Side-chain replacements in a minibinder against a STAS/SEC14 domain-containing protein

The target is a STAS/SEC14 domain-containing protein from Rhodospirillales.

Target sequence: MLEIQPESRGDFLSVCAIGKLTDRDYRKFGPQLDRLVAEHGRVRALIDMTEFEGWTARAAWMDFILGIRHWNDFERCALIGDRSWERASAAAINALSESNIRFFTANQRREAWIWTHEKEAH

Starting binder sequence: HRKRRRRRLLDDDDDEDDEDFSEDELEEVEELADAMEAALKSNGVSNPEKYHYKLRAAAKKIVRVFRNNRGSFAKAELNRLLKKELKKILRELQ

All structures and binding outcomes described here are computed predictions, and none comes from an experiment.

1. The binder replacements p.Glu28Met + p.Leu40Tyr + p.Lys83Val are predicted to favor binding, and this mutant becomes the working design. Met28, in helix 2, lies against target Trp61 as the glutamate did, while position 40 makes no lasting contact with either side chain. Val83, in helix 4, keeps the lysine's contact with target Leu96 and adds Ala92. The binder shifts, gaining packing on target Trp55, Ala57 and Phe64 while giving up its salt bridges to target Arg58. Nonpolar side chains plausibly suit these surfaces better than charged ones, although no replacement can be credited individually.

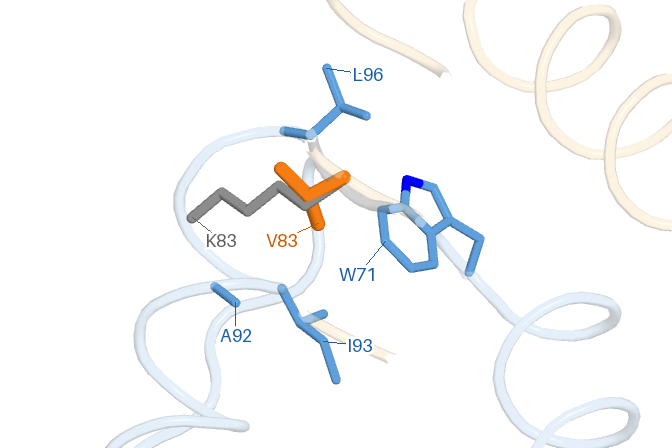
The p.Lys83Val site near target Trp71, Ala92, Ile93 and Leu96, with the old binder superimposed on the new pose, the old side chain gray, the new one orange and target residues blue. Here and below, any dashes link polar atoms that lie close in one sampled model; the text counts only contacts that most of the models share.

2. For the p.Glu31Asp + p.Leu32Ala + p.Gly71Ser mutant, predicted binding deteriorates. In helix 2, Asp31 still touches target Ile65 but lacks the glutamate's hydrogen bond to target Trp61. Ala32 retains target Trp61 and loses Phe64 and Ile65, and loop position 71 gives up a marginal contact with target Trp55. The shortened helix side chains probably reach too little of the target.

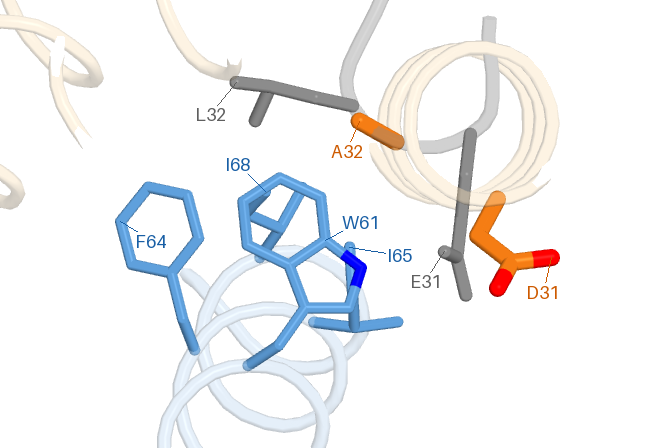
The p.Glu31Asp + p.Leu32Ala sites with target Trp61, Phe64, Ile65 and Ile68.

3. Should the working design carry p.Asn79Gln, its affinity is expected to fall sharply. Asn79, in helix 4, forms a hydrogen bond with target Ser89, whereas the longer glutamine rests on target Phe64. Binder Glu31 also loses contact with target Ile65. In this setting, the extra methylene appears to move the amide away from its partner.

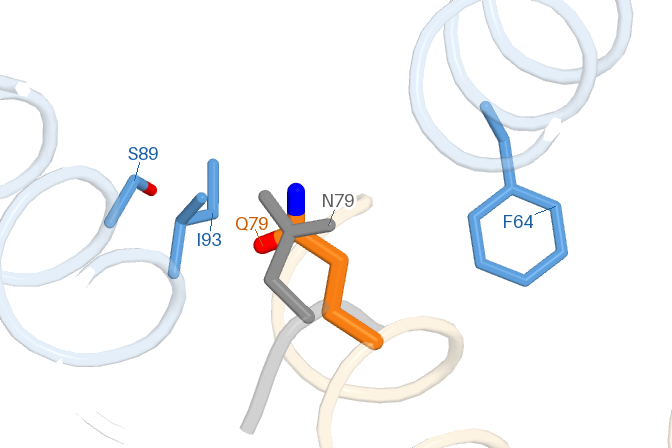
The p.Asn79Gln site with target Phe64, Ser89 and Ile93.

4. Against the working design, p.Glu31Leu + p.Ala39Glu + p.Lys87Ile is predicted to give a much poorer binder. Beforehand, binder Glu31 engages target Trp61 and Ile65, Ala39 meets target Trp71, and Lys87 meets target Leu96. The mutant cannot be placed reliably, so its contacts are unknown. Leucine's inability to accept a side-chain hydrogen bond is one possible cause.

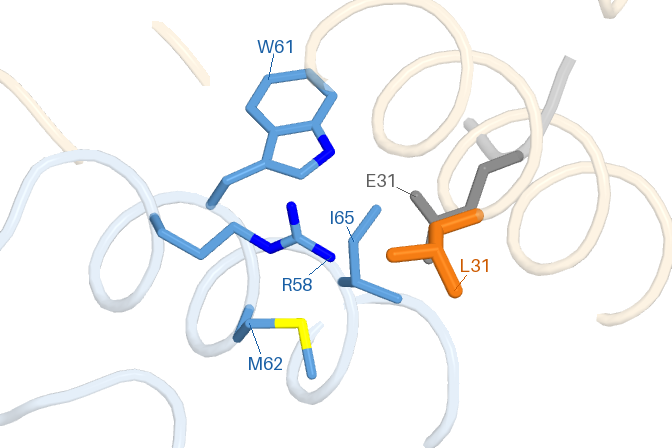
The p.Glu31Leu site with target Arg58, Trp61, Met62 and Ile65.

5. Carrying p.Met28Leu, the binder is greatly impaired in modelled binding relative to the working design. Both side chains sit against target Trp61, so the contacts do not explain the loss. Flexible, unbranched methionine may simply fit the indole ring better.

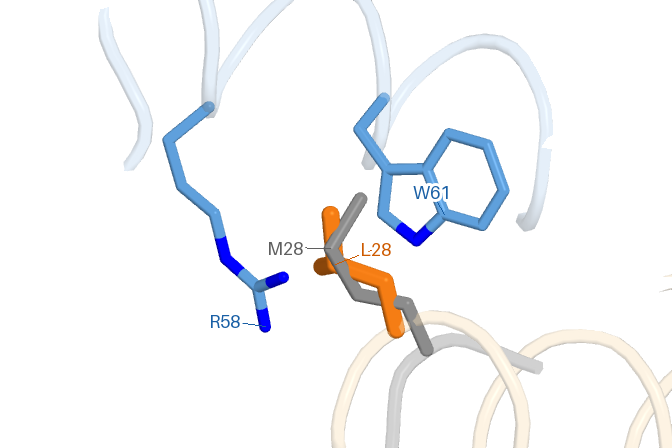
The p.Met28Leu site with target Arg58 and Trp61.

6. The computed effect of p.Asn79Ile on binding is unfavorable. Isoleucine exchanges the hydrogen bond to target Ser89 for packing against target Ala92 and Ile93, and binder Ala39 parts from target Trp71. The new hydrophobic contact apparently fails to offset these losses.

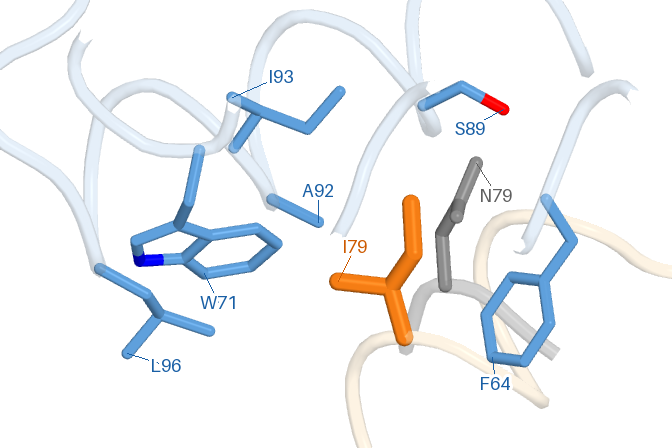
The p.Asn79Ile site with target Ser89, Ala92 and Ile93 among the surrounding residues.

7. For the p.Glu31Trp + p.Phe66Leu + p.Lys75Arg mutant, modelled binding deteriorates severely. In the working design, Phe66 in helix 3 covers target Ala57 and Trp61, while Lys75 in helix 4 touches target Trp55 and forms a salt bridge with target Asp63. No dependable structure emerges for the mutant complex. Removal of the hydrogen-bonding binder Glu31 may again contribute.

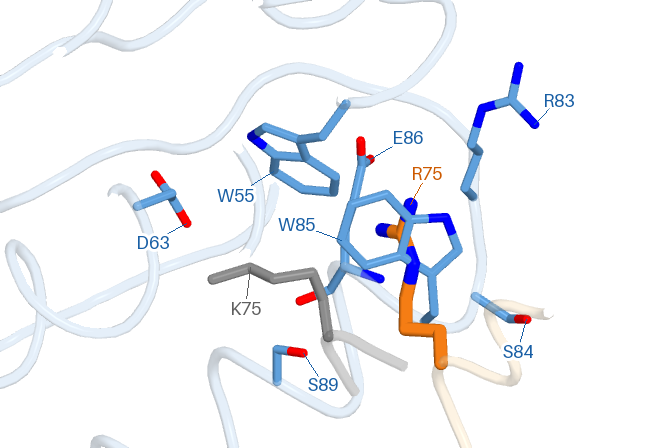
The p.Lys75Arg site near target Trp55, Asp63 and Trp85, with the mutant superimposed on the earlier pose.

8. Should the binder carry p.Glu31Trp + p.Leu32Val + p.Leu86Val, its predicted affinity falls steeply. The replacements put a bulky ring at position 31 and shorten both Leu32, which meets target Trp61, Phe64 and Ile65, and Leu86, which meets target Leu96. The resulting binding mode is uncertain, and their effects cannot be separated.

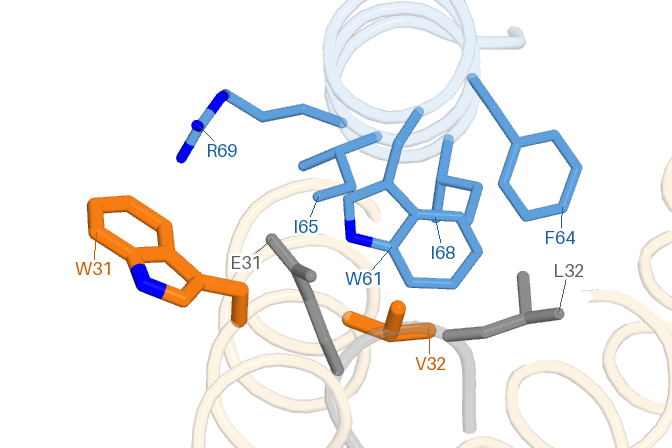
The p.Glu31Trp + p.Leu32Val sites with target Trp61, Phe64, Ile65, Ile68 and Arg69.

9. Compared with the working design, p.Glu31Phe is predicted to leave a far poorer binder. This replacement alone suffices to make the binder's placement unreliable. Phenylalanine cannot reproduce the glutamate's hydrogen bond to target Trp61, and together with the aspartate, leucine and tryptophan mutants, this suggests that the position needs both an acceptor and sufficient reach.

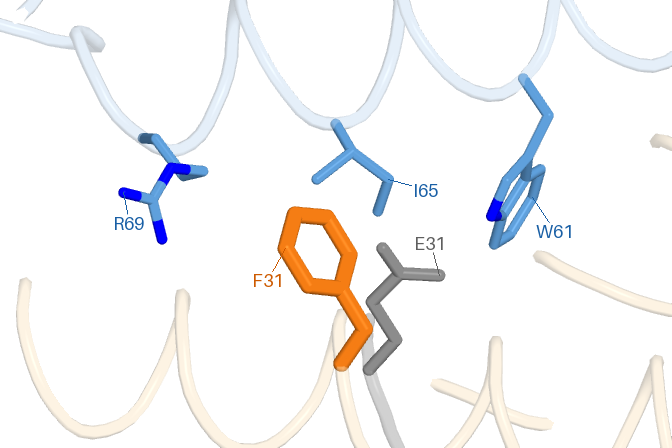
The p.Glu31Phe site near target Trp61, Ile65 and Arg69, with the mutant superimposed on the earlier pose.

10. Carrying p.Asn79Trp, the binder is impaired in predicted binding relative to the working design. The indole spreads across target Phe64, Gly67, Ile68 and Ile93, but the hydrogen bond to target Ser89 disappears. As with isoleucine, broader packing seems an inadequate substitute.

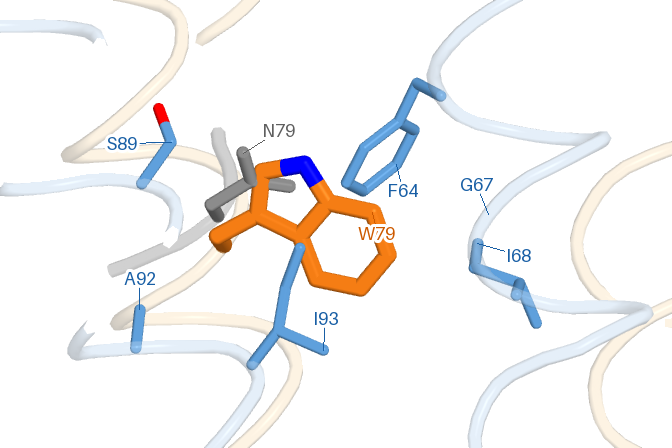
The p.Asn79Trp site with target Phe64, Gly67, Ile68, Ser89, Ala92 and Ile93.

11. The modelled effect of p.Leu32Val + p.Ala35Lys + p.Leu78Met is strongly unfavorable. Val32 keeps target Trp61 and Phe64 but loses Ile65. Lys35 and Met78 touch target Ile68 and Phe64, respectively, like their predecessors. Binder Asn79 also loses its hydrogen bond to target Ser89, suggesting a disturbance that spreads beyond the replaced residues.

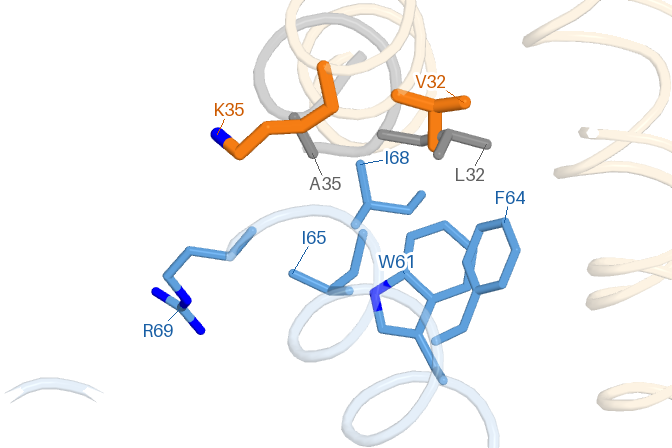
The p.Leu32Val + p.Ala35Lys sites with target Trp61, Phe64, Ile65, Ile68 and Arg69.

12. For the p.Leu32Met + p.Lys75Arg + p.Val83Thr mutant, computed binding worsens. Met32 adds target Ile68, and Arg75 adds target Trp85 while preserving the salt bridge to Asp63, but Thr83 loses target Ala92. Elsewhere, binder Glu31 trades packing on target Ile65 for a salt bridge with Arg58, and binder Ala39 leaves target Trp71. The lost nonpolar packing may outweigh the gains.

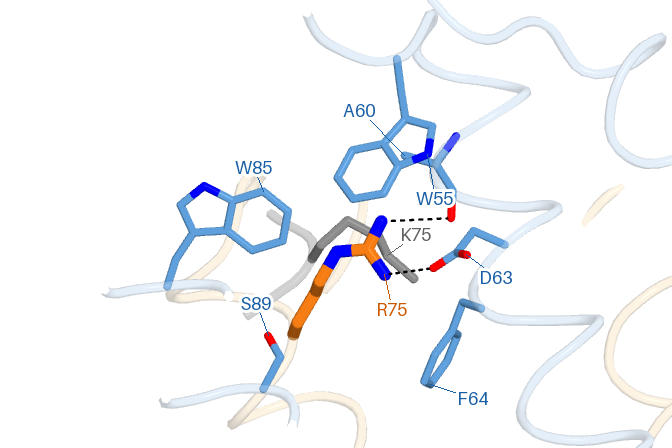
The p.Lys75Arg site with target Trp55, Asp63 and Trp85 among the surrounding residues.

13. Should the binder carry p.Lys75Met + p.Ala76Val + p.Asn79Gln, its affinity is expected to rise, and this mutant becomes the working design. Met75 gives up the salt bridge but lies against target Trp55, Ala60, Asp63 and Phe64. Val76 extends the alanine's contact with target Trp85 to Ala88 and Ser89. Gln79 now keeps the hydrogen bond to target Ser89 while also touching Phe64 and Ile93. Since the same glutamine is strongly unfavorable alone, its new neighbors in helix 4 probably help to position it.

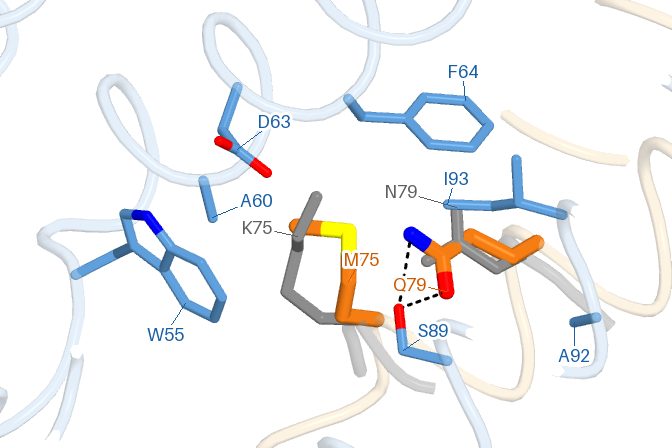
The p.Lys75Met + p.Asn79Gln sites with target Trp55, Ala60, Asp63, Phe64, Ser89 and Ile93.

14. Against the new working design, p.Ala35Ser + p.Phe66Ala + p.Met75Ile is predicted to yield a much weaker binder. Ser35 maintains contact with target Ile68. Ala66, however, only grazes target Trp61, where phenylalanine spans Ala57, Ala60 and Trp61. Ile75 gains target Trp85 but loses Ala60 and Asp63. Uncovering this stretch of the target helix is a likely cause.

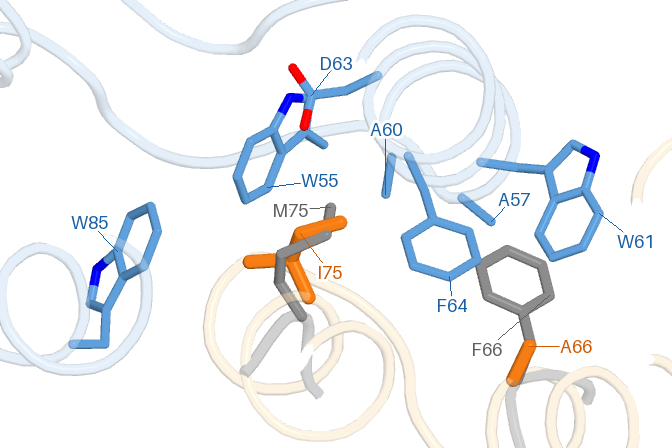
The p.Phe66Ala + p.Met75Ile sites with target Trp55, Ala57, Ala60, Trp61, Asp63, Phe64 and Trp85.

15. Carrying p.Met28Trp + p.Ile62Phe + p.Val83Ile, the binder falls below the working design in computed binding. Trp28 reaches target Arg58 as well as Trp61, Phe62 in helix 3 nearly loses the isoleucine's contact with target Phe64, and position 83 moves from target Leu96 to Ile68 and Trp71. The whole binder shifts, separating its Ala35 from target Ile68 and its Phe66 from target Ala57, perhaps because the larger side chains crowd the interface.

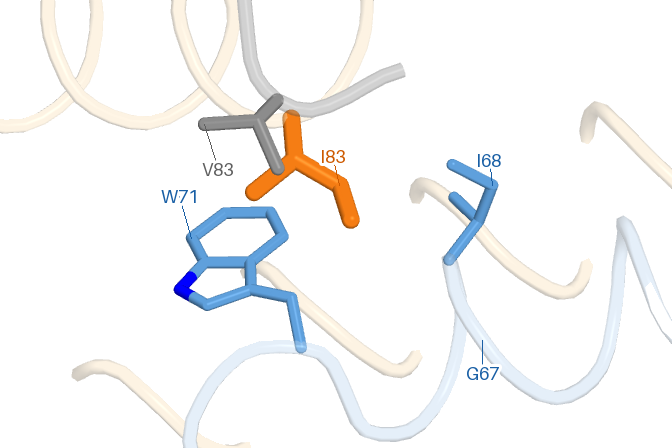
The p.Val83Ile site near target Gly67, Ile68 and Trp71, with the old binder superimposed on the new pose.

16. The predicted effect of p.Asn43Met is favorable, and the replacement joins the working design. This helix 2 position exchanges a hydrogen bond to target Asn72 for packing against target Trp71 and Leu96, while binder Ser42 takes up contact with target Asn72. Methionine probably helps by covering a hydrophobic patch to which asparagine is poorly suited.

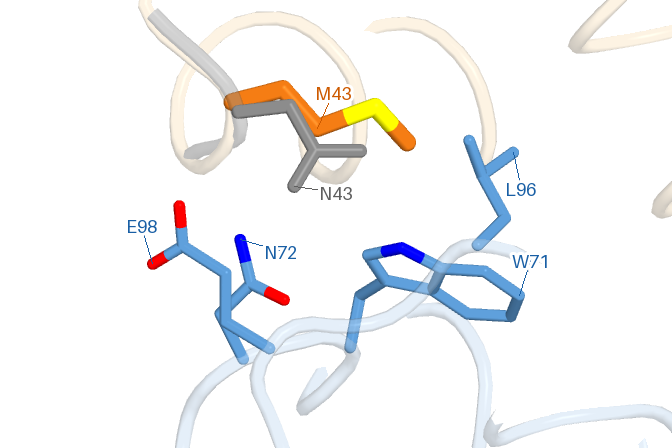
The p.Asn43Met site with target Trp71, Asn72, Leu96 and Glu98.

17. For the p.Leu78Phe mutant, predicted binding persists essentially unchanged, and the working design keeps leucine. Either side chain reaches from helix 4 to target Phe64, and the aromatic ring finds no additional partner.

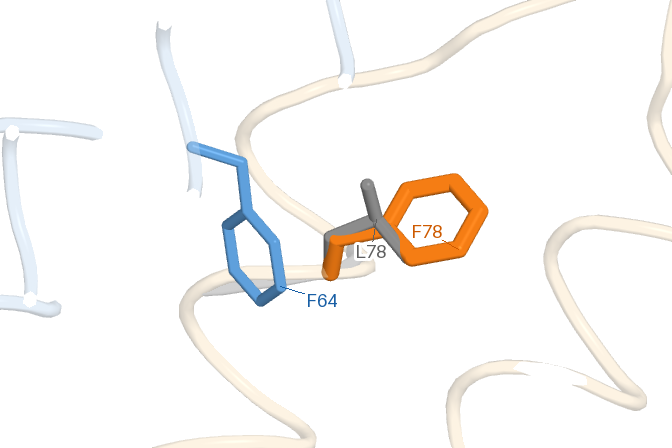
The p.Leu78Phe site with target Phe64.

18. Should the binder carry p.Phe66Tyr, its affinity is expected to hold roughly steady, so phenylalanine stays. Tyrosine preserves the packing on target Trp61 and forms a hydrogen bond to the backbone of target Ala57, which phenylalanine only touches. The cost of desolvating the hydroxyl may cancel that gain.

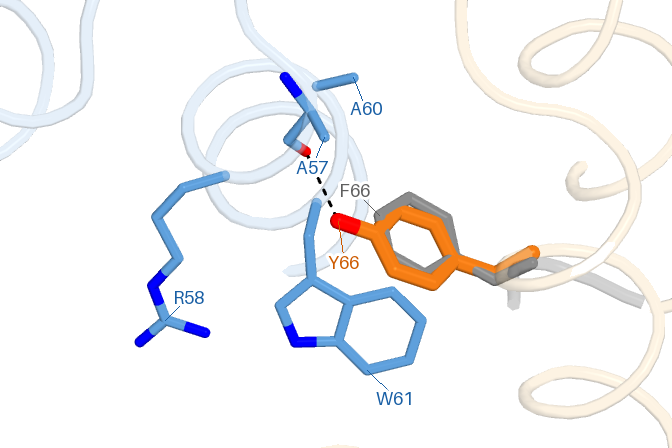
The p.Phe66Tyr site with target Ala57, Arg58, Ala60 and Trp61.

The best design overall is mutant 16, which carries p.Glu28Met + p.Leu40Tyr + p.Asn43Met + p.Lys75Met + p.Ala76Val + p.Asn79Gln + p.Lys83Val. It is predicted to bind far better than the starting design, with a confidently modelled interface.

Final binder sequence: HRKRRRRRLLDDDDDEDDEDFSEDELEMVEELADAMEAAYKSMGVSNPEKYHYKLRAAAKKIVRVFRNNRGSFAMVELQRLLVKELKKILRELQ

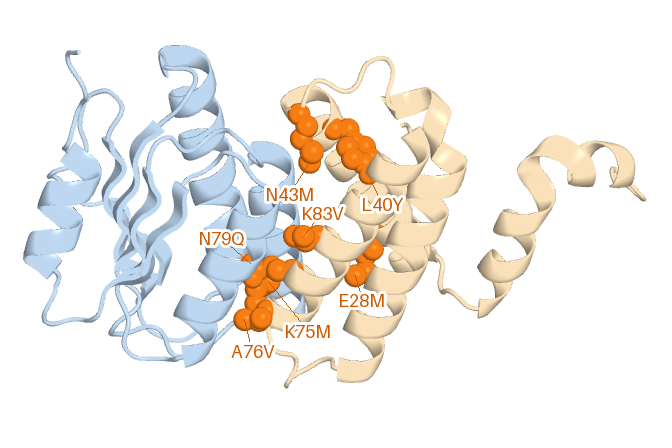
The whole final complex, with the target pale blue, the binder pale orange and side chains that differ from the start as orange spheres.

The predictions favor a largely nonpolar binder face over target Trp61, Phe64, Ile68, Trp71 and Leu96. Around target Trp61 and Phe64, they favor binder Met28, Leu32, Ile62 and Val63, with phenylalanine or tyrosine at 66 and leucine or phenylalanine at 78. Binder Ala35, Ala39, Met43, Leu82, Val83 and Leu86 cover the patch formed by target Ile68, Trp71 and Leu96. Binder Met75 and Val76, favored jointly with Gln79, extend the face to target Trp55 and Trp85. The preferred polar contacts are hydrogen bonds from binder Glu31 to target Trp61 and from an amide at binder position 79 to target Ser89, supplemented by binder Ser42 at target Asn72.

The predictions argue against replacing binder Glu31, putting leucine at 28, or trading the hydrogen bond at 79 for hydrophobic bulk. They also disfavor combinations that shorten positions 32 or 66, or that enlarge 28, 62 and 83 together. Salt bridges to target Arg58 and Asp63 appear dispensable when well-fitted nonpolar packing is gained in exchange.